A phenylalanine ringed by leucines marks a hydrophobic patch on the target, a MarR family transcriptional regulator from Alphaproteobacteria. A two-helix minibinder lies across this largely helical, arginine-edged site. All structures and binding effects described here are computed, not measured.

Target: MADARLTDEDYEMLASFRFALRKFIAFSEAAARRDGLTPRQHQALLGIRAMQGQGAASVSDLAAFLILQHNSTVELVDRLVAAGFVARATDPEDGRRVRLALTGSGEARLAALSQTHLDELEQIGPELRRLLARIQRYRRRVRGATRCGDAGG

Starting binder: QSEESAERFEIAMDMMSAVAEELDEILRSSDGGSPDGRIRVQALFELLEQLMDVILEALEEEEEEEQ

The two are predicted to dock like this:
């Protein structure tokens, strides 16, 4: 019978990549703290900036990104607004909706933090490529097994 | 429960594949060195960590059921 579960090599690759990823994220959190940002505040800036390209982020969108309750997200946004990193604006298409955007200061802070990660990005790149190759191999096995099973039945 | 775990595992694997493909594309392009690209990469790595947690959690649930 075809086994769709991960091989031992796939599991070892996932564990190895998880370790590399946690190291990268821990470095990002430490850099944010040196700049006076909590990890949650840094994550909020990342989320708002990432969503701006697809239309401005709402508080609800940010809450989903951070896995936070709406009230907690409002409090976090209030602190970021008070710090001068985030602005609230009315939605030009719906004046009742509030959109979040980074201020110039918020953009500059996030860009500076992202710059300090360049060496870490170079180190995690090869690990990411190995992970991707393993995922693609896994998916070929699963899809190949499904096709063989269908042909047999 | 085990059916729910297996479904979450497959969904997370599909999403992880898509996220990893986008990350690889950004990192291979010169756009990955731009401020926008670096910010996007960081956001995608955060999502990838969450997906990895879902996958590993599903695998742990399967181990417990087998024992």
């Amino acid at each position: 019978m075809a086994d769709a579960r991960l091989t031992d090599e796939d599991y070892e690759m996932l564990a190895s990549f998880r370790f590399a990823l946690r190291k990268f994220i821990a470095f990002s959190e430490a850099a944010a703290r040196r700049d006076g940002l909590t990890p949650r505040q840094h994550q909020a800036l990342l989320g708002i900036r990432a969503m701006q390209g697809q239309g401005a982020a709402s508080v609800s969108d940010l809450a989903a990104f951070l896995i936070l309750q709406h009230n907690s997200t409002v409090e976090l946004v209030d602190r970021l607004v008070a710090a001068g990193f985030v602005a609230r604006a009315t939605d030009p298409e719906d004046g009742r909706r509030v959109r979040l955007a980074l201020t110039g200061s918020g953009e500059a802070r996030l860009a500076a933090l992202s710059q300090t990660h360049l060496d870490e990005l170079e180190q995690i790149g090869p690990e990411l490529r190995r992970l991707l190759a393993r995922i693609q191999r896994y998916r070929r096995r699963v899809r190949g097994a499904t096709r063989c099973g269908d042909a047999g039945g | 429960q085990s059916e729910e775990s297996a479904e979450r595992f497959e969904i997370a694997m599909d999403m992880m594949s898509a996220v990893a493909e986008e990350l690889d594309e950004i990192l291979r392009s010169s756009d990955g060195g731009s401020p926008d690209g670096r910010i996007r990469v960081q956001a995608l790595f955060e999502l990838l960590e969450q997906l990895m947690d879902v996958i590993l959690e599903a695998l742990e649930e399967e181990e417990e059921e087998e024992q």

Each round mutates the template, the best binder so far, and is judged against it.

The predicted effect of Glu10Lys/Met52Leu/Glu62His on binding is a reduction. In the template, Glu10 hydrogen-bonds to target Tyr138, Met52 rests on target Leu14, Phe17 and Arg18, and Glu62 pairs with target Arg5. The variant has no reliable pose, though losing acids beside a basic surface may hurt.

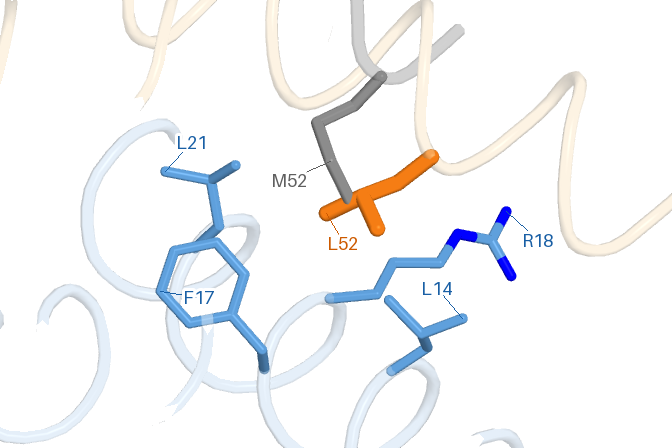
Met52Leu near target Leu14, Phe17, Arg18 and Leu21, with the old side chain gray, the new orange and the target blue. Only one of the repeated predictions is pictured each time, with dashes for its possible hydrogen bonds; the description keeps to bonds found in a majority of the models.

In silico, Met16Leu/Leu27Ala lowers affinity. Both positions are in helix 1, where Met16 meets target Ile135 and Leu27 grazes target Leu128. Shorter side chains might fall short of these partners, but the placement is too uncertain to tell.

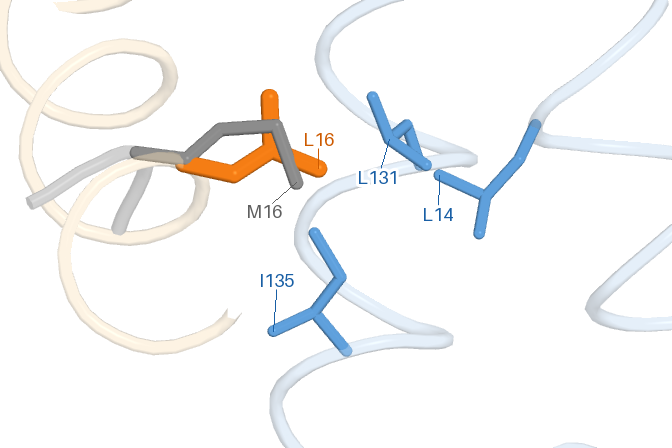
Met16Leu near target Leu14, Leu131 and Ile135.

Arg28Asp/Glu46Asp is classed as strongly affinity-reducing by prediction. Arg28 only brushes target Arg129, while Glu46 lies against target Gln43. Aspartate is short and a poor helix former, a possible cost at either position, but no dependable complex emerges.

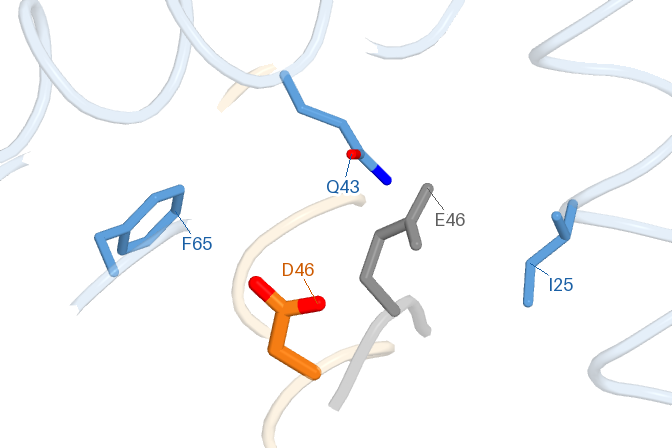
Glu46Asp near target Ile25, Gln43 and Phe65.

Ala20Val has a negative predicted effect on binding. Ala20 lightly touches target Leu128 and Leu132, and the mutant cannot be placed with confidence. Branched valine may crowd this gap or strain helix 1.

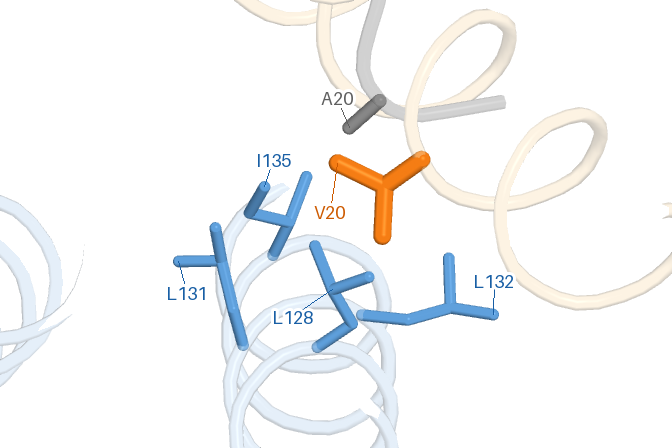
Ala20Val near target Leu128, Leu131, Leu132 and Ile135.

Modelled affinity declines with Leu23Arg/Glu49Leu. Leu23 sits on target Leu128, an unpromising neighbor for a charge. Glu49 lies along target Leu21 and Ile25 and forms a salt bridge to target Arg22, which leucine cannot do. Without a trustworthy pose, either could be responsible.

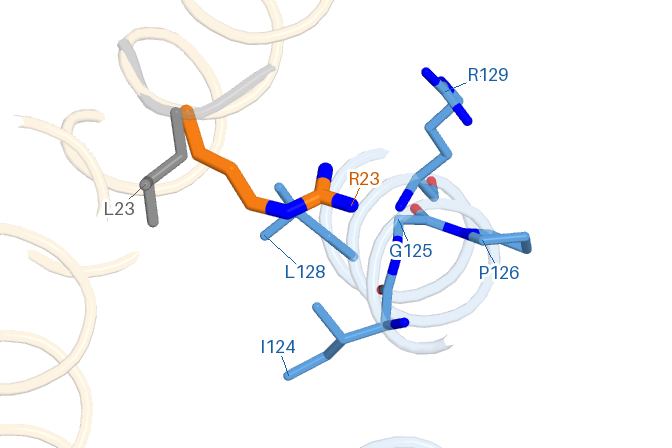
Leu23Arg, overlaid on the earlier pose, near target Ile124, Leu128 and Arg129.

Gln42Ile/Glu49Val/Ile55Leu is predicted to be affinity-reducing, and its pose is unresolved. In the template, Gln42 contacts target Leu46 and hydrogen-bonds to target His117, whereas Ile55 has no stable partner. Isoleucine cannot make that bond, nor valine the Glu49 salt bridge, so lost polar pairing is a plausible cause.

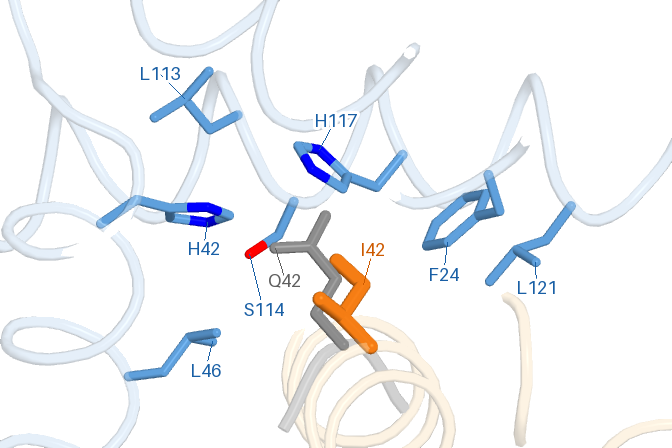
Gln42Ile near target His42, Leu46, Ser114 and His117.

The computed effect of Met13Gln/Ile39Thr/Leu48Tyr is a large reduction in binding. Met13 covers target Ile135 and Tyr138, Ile39 meets target Arg49 and Leu110, and Leu48 leans on target Phe17. No convincing pose results, perhaps because each mutation adds a polar group to a greasy contact.

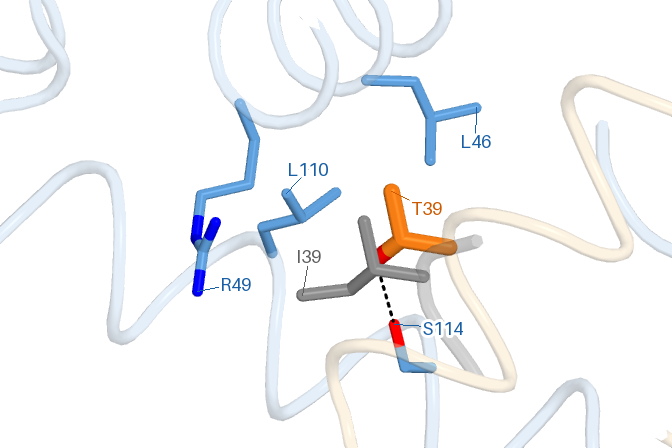
Ile39Thr near target Leu46, Arg49, Leu110 and Ser114.

In silico, Glu46Ile improves affinity and becomes the template. Isoleucine lies against target Gln43 just as glutamate did, and binder Gln50 now reaches target Ile67. Glu46 had no salt bridge, so a nonpolar replacement probably spares the cost of burying an unpaired charge.

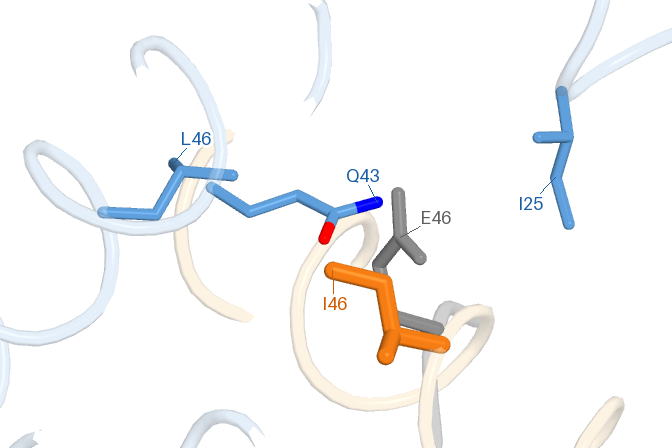
Glu46Ile near target Ile25, Gln43 and Leu46.

Phe9Leu/Met13Phe is classed as affinity-reducing in the prediction. Phe9 rests on target Leu6, and Met13 on target Ile135 and Tyr138. The pair moves an aromatic ring one turn along helix 1, but an uncertain pose leaves the decline unexplained.

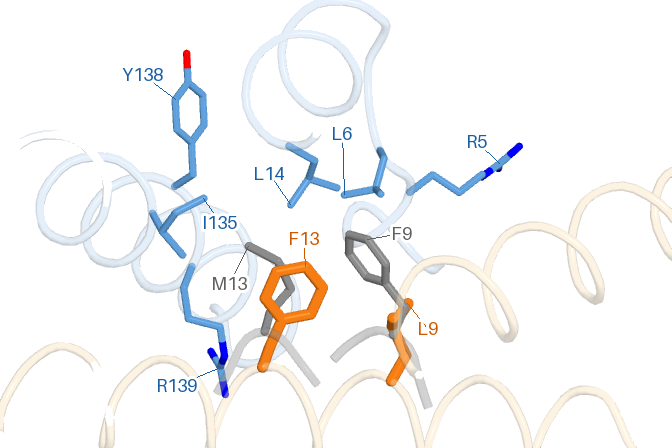
Phe9Leu and Met13Phe near target Leu6, Leu14, Ile135 and Tyr138.

The predicted effect of Glu10His/Met13Phe/Glu49Asn is an improvement, and all three carry forward. Phe13 keeps methionine's partners, target Ile135 and Tyr138. His10 gives up the hydrogen bond to that tyrosine, and Asn49 retains only target Leu21. Binder Asp14 also loses its salt bridge to target Arg139. These mostly lost contacts do not explain the gain, though they show that Phe13 is acceptable in this company.

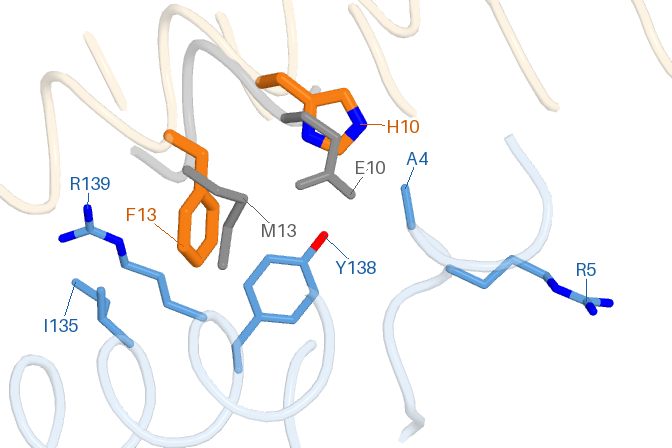
Glu10His and Met13Phe near target Arg5, Ile135, Tyr138 and Arg139.

Modelled affinity falls sharply with Asp24Val/Arg38Gln/Phe45Tyr, and no credible pose remains. In the template, Asp24 pairs with target Arg129, while Arg38 spans target Ser114 and Leu118 and hydrogen-bonds to target Gln115. Phe45 nestles among target Leu21, Phe24, Leu121, Ile124 and Leu128. Disturbing polar anchors and the hydrophobic center together may be too much.

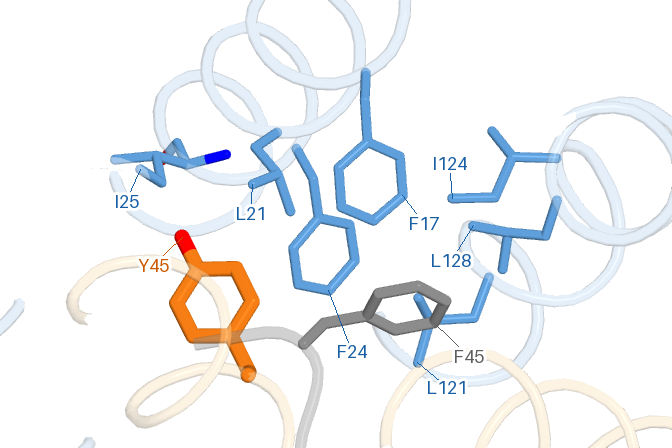
Phe45Tyr near target Leu21, Phe24, Leu121, Ile124 and Leu128.

Asn49His is predicted to be affinity-reducing. Histidine keeps target Leu21 and adds target Ile25, and binder Ile39 gains target Leu46. The contacts offer no reason for the decline, although a bulkier polar ring may fit poorly against these aliphatic residues.

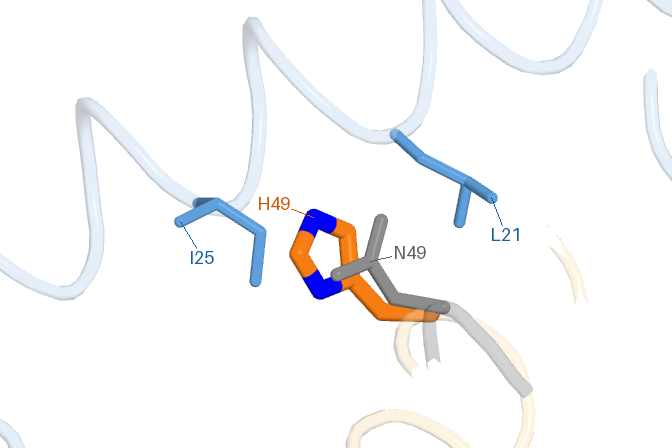
Asn49His near target Leu21 and Ile25.

The computed effect of Pro35Leu/Ala43Ile on binding is a large improvement, giving a new template. Pro35 only skimmed target Ser114, whereas Leu35 settles on target Ala111. Ile43 keeps alanine's partners, target Leu46 and Phe65, and presumably fills the space better. Binder Leu27 and Ile39 also engage target Leu128 and Leu46, respectively. Added hydrophobic burial seems to outweigh polar losses, including the bond from binder Gln42 to target His117, but neither mutation is tested alone.

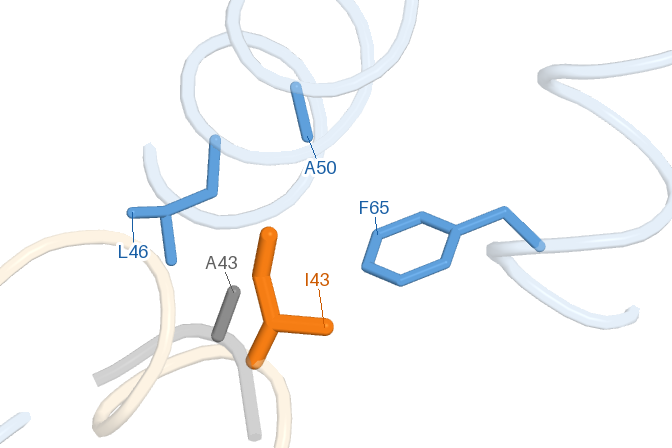
Ala43Ile near target Leu46, Ala50 and Phe65.

In silico, Met52Phe weakens binding. Methionine contacts target Phe17 and Arg18, and the ring extends this to target Leu14 and Leu21. Touching more need not mean fitting better: flexible methionine may suit this spot more than a rigid ring does.

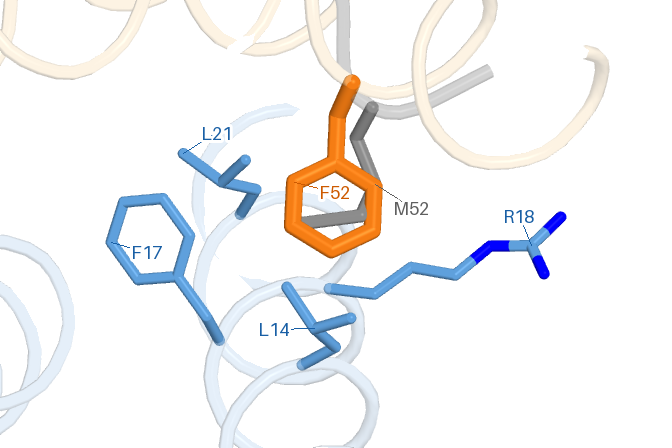
Met52Phe near target Leu14, Phe17, Arg18 and Leu21.

Leu35Ile/Leu56Phe is classed as affinity-enhancing by prediction, and both join the template. Ile35 stays on target Ala111. Leu56 met only target Arg18, but Phe56 also spreads over target Tyr11, Leu14 and Ala15, and binder Asp53 gains a salt bridge to target Arg22. The ring plausibly covers spare hydrophobic surface, although its share cannot be separated from that of Ile35.

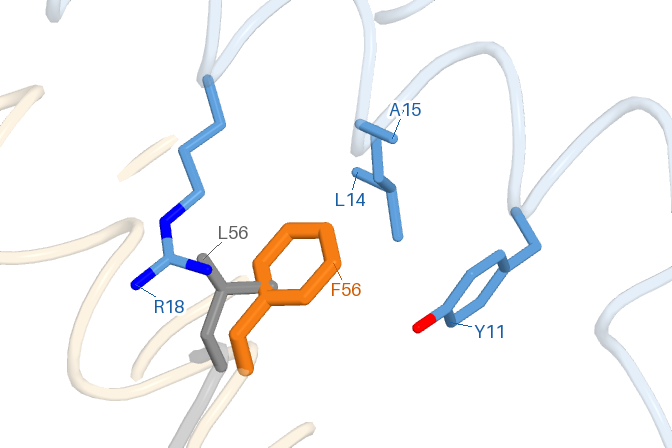
Leu56Phe near target Tyr11, Leu14, Ala15 and Arg18.

The predicted effect of Phe45Leu/Leu59Phe/Glu62Arg is weaker binding. Leu45 keeps target Leu21 and Phe24 but no longer reaches target Leu121 or Leu128. Phe59 has the same partners as leucine, target Leu6 and Tyr11. Position 62 goes from grazing target Asp3 to placing a positive charge near target Arg5. An underfilled patch and repulsion could both contribute.

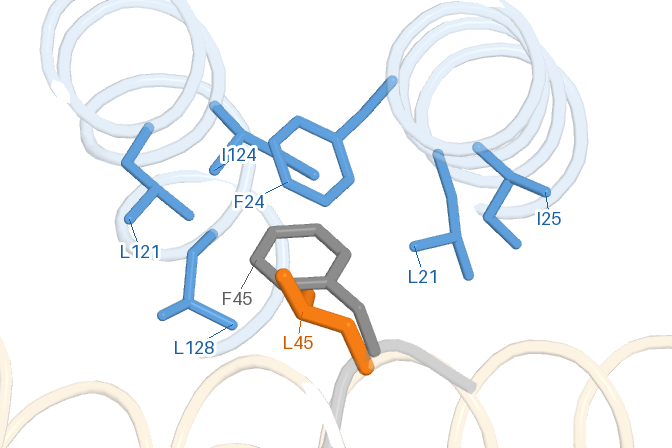
Phe45Leu near target Leu21, Phe24, Leu121 and Leu128.

In silico, the affinity of Leu59Ile/Glu63Gln is on par with the template, which is kept. Isoleucine preserves the contacts with target Leu6 and Tyr11, and position 63 has no lasting partner before or after. Conservative changes at this end of helix 2 appear to matter little.

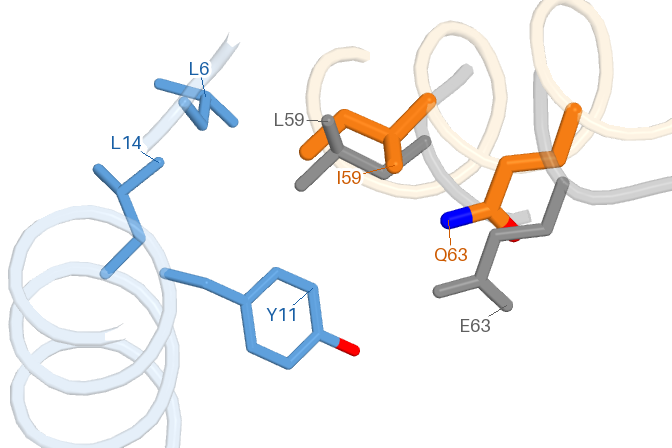
Leu59Ile and Glu63Gln near target Leu6, Tyr11 and Leu14.

Phe45Tyr on its own is predicted to be affinity-reducing. Tyrosine holds target Leu21, Phe24 and Leu121 but loses target Leu128. Its hydroxyl is probably costly to bury among nonpolar side chains.

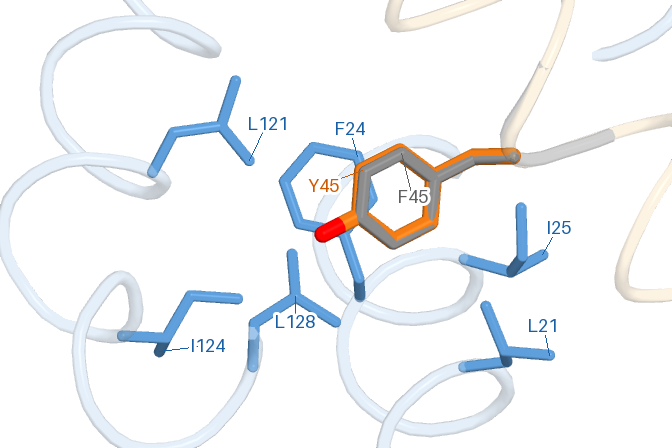
Phe45Tyr near target Leu21, Phe24, Leu121 and Leu128.

The best design overall carries Glu10His/Met13Phe/Pro35Ile/Ala43Ile/Glu46Ile/Glu49Asn/Leu56Phe. It has a confidently modelled interface and is predicted to bind far better than the starting binder.

Final binder: QSEESAERFHIAFDMMSAVAEELDEILRSSDGGSIDGRIRVQILFILLNQLMDVIFEALEEEEEEEQ

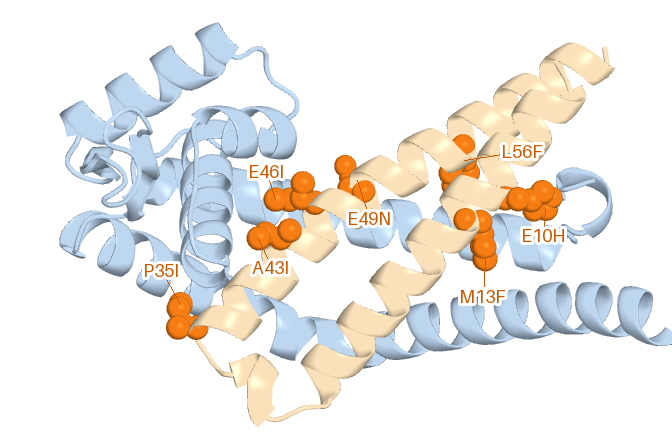
The final complex, with the target pale blue, the binder pale orange and side chains that differ from the start as orange spheres.

For this target, the predictions favor a hydrophobic face along helix 2, centered on Phe45 against target Leu21, Phe24, Leu121 and Leu128. Toward one end, they favor aliphatic residues at binder positions 35, 39, 43 and 46, facing target Ala111, Leu110, Phe65 and Gln43, respectively. Toward the other, they favor Leu48 and flexible Met52 on target Phe17, and an aromatic at position 56 over target Tyr11 and Leu14. Helix 1 adds nonpolar contacts through Phe9, Phe13, Met16 and Leu27. Of the retained mutations, only Glu46Ile is tested alone.

Around this core, the preferred design sets acids against target arginines: Glu21 with Arg139, Asp36 with Arg49, and Asp53 with Arg18 and Arg22. Binder Arg38 and Gln42 supply hydrogen bonds. The predictions disfavor tyrosine at binder position 45, valine at 20, histidine in place of Asn49 and phenylalanine at 52. Less certainly, they argue against shrinking Phe45, making the hydrophobic contacts polar, or putting a positive charge beside target Arg5.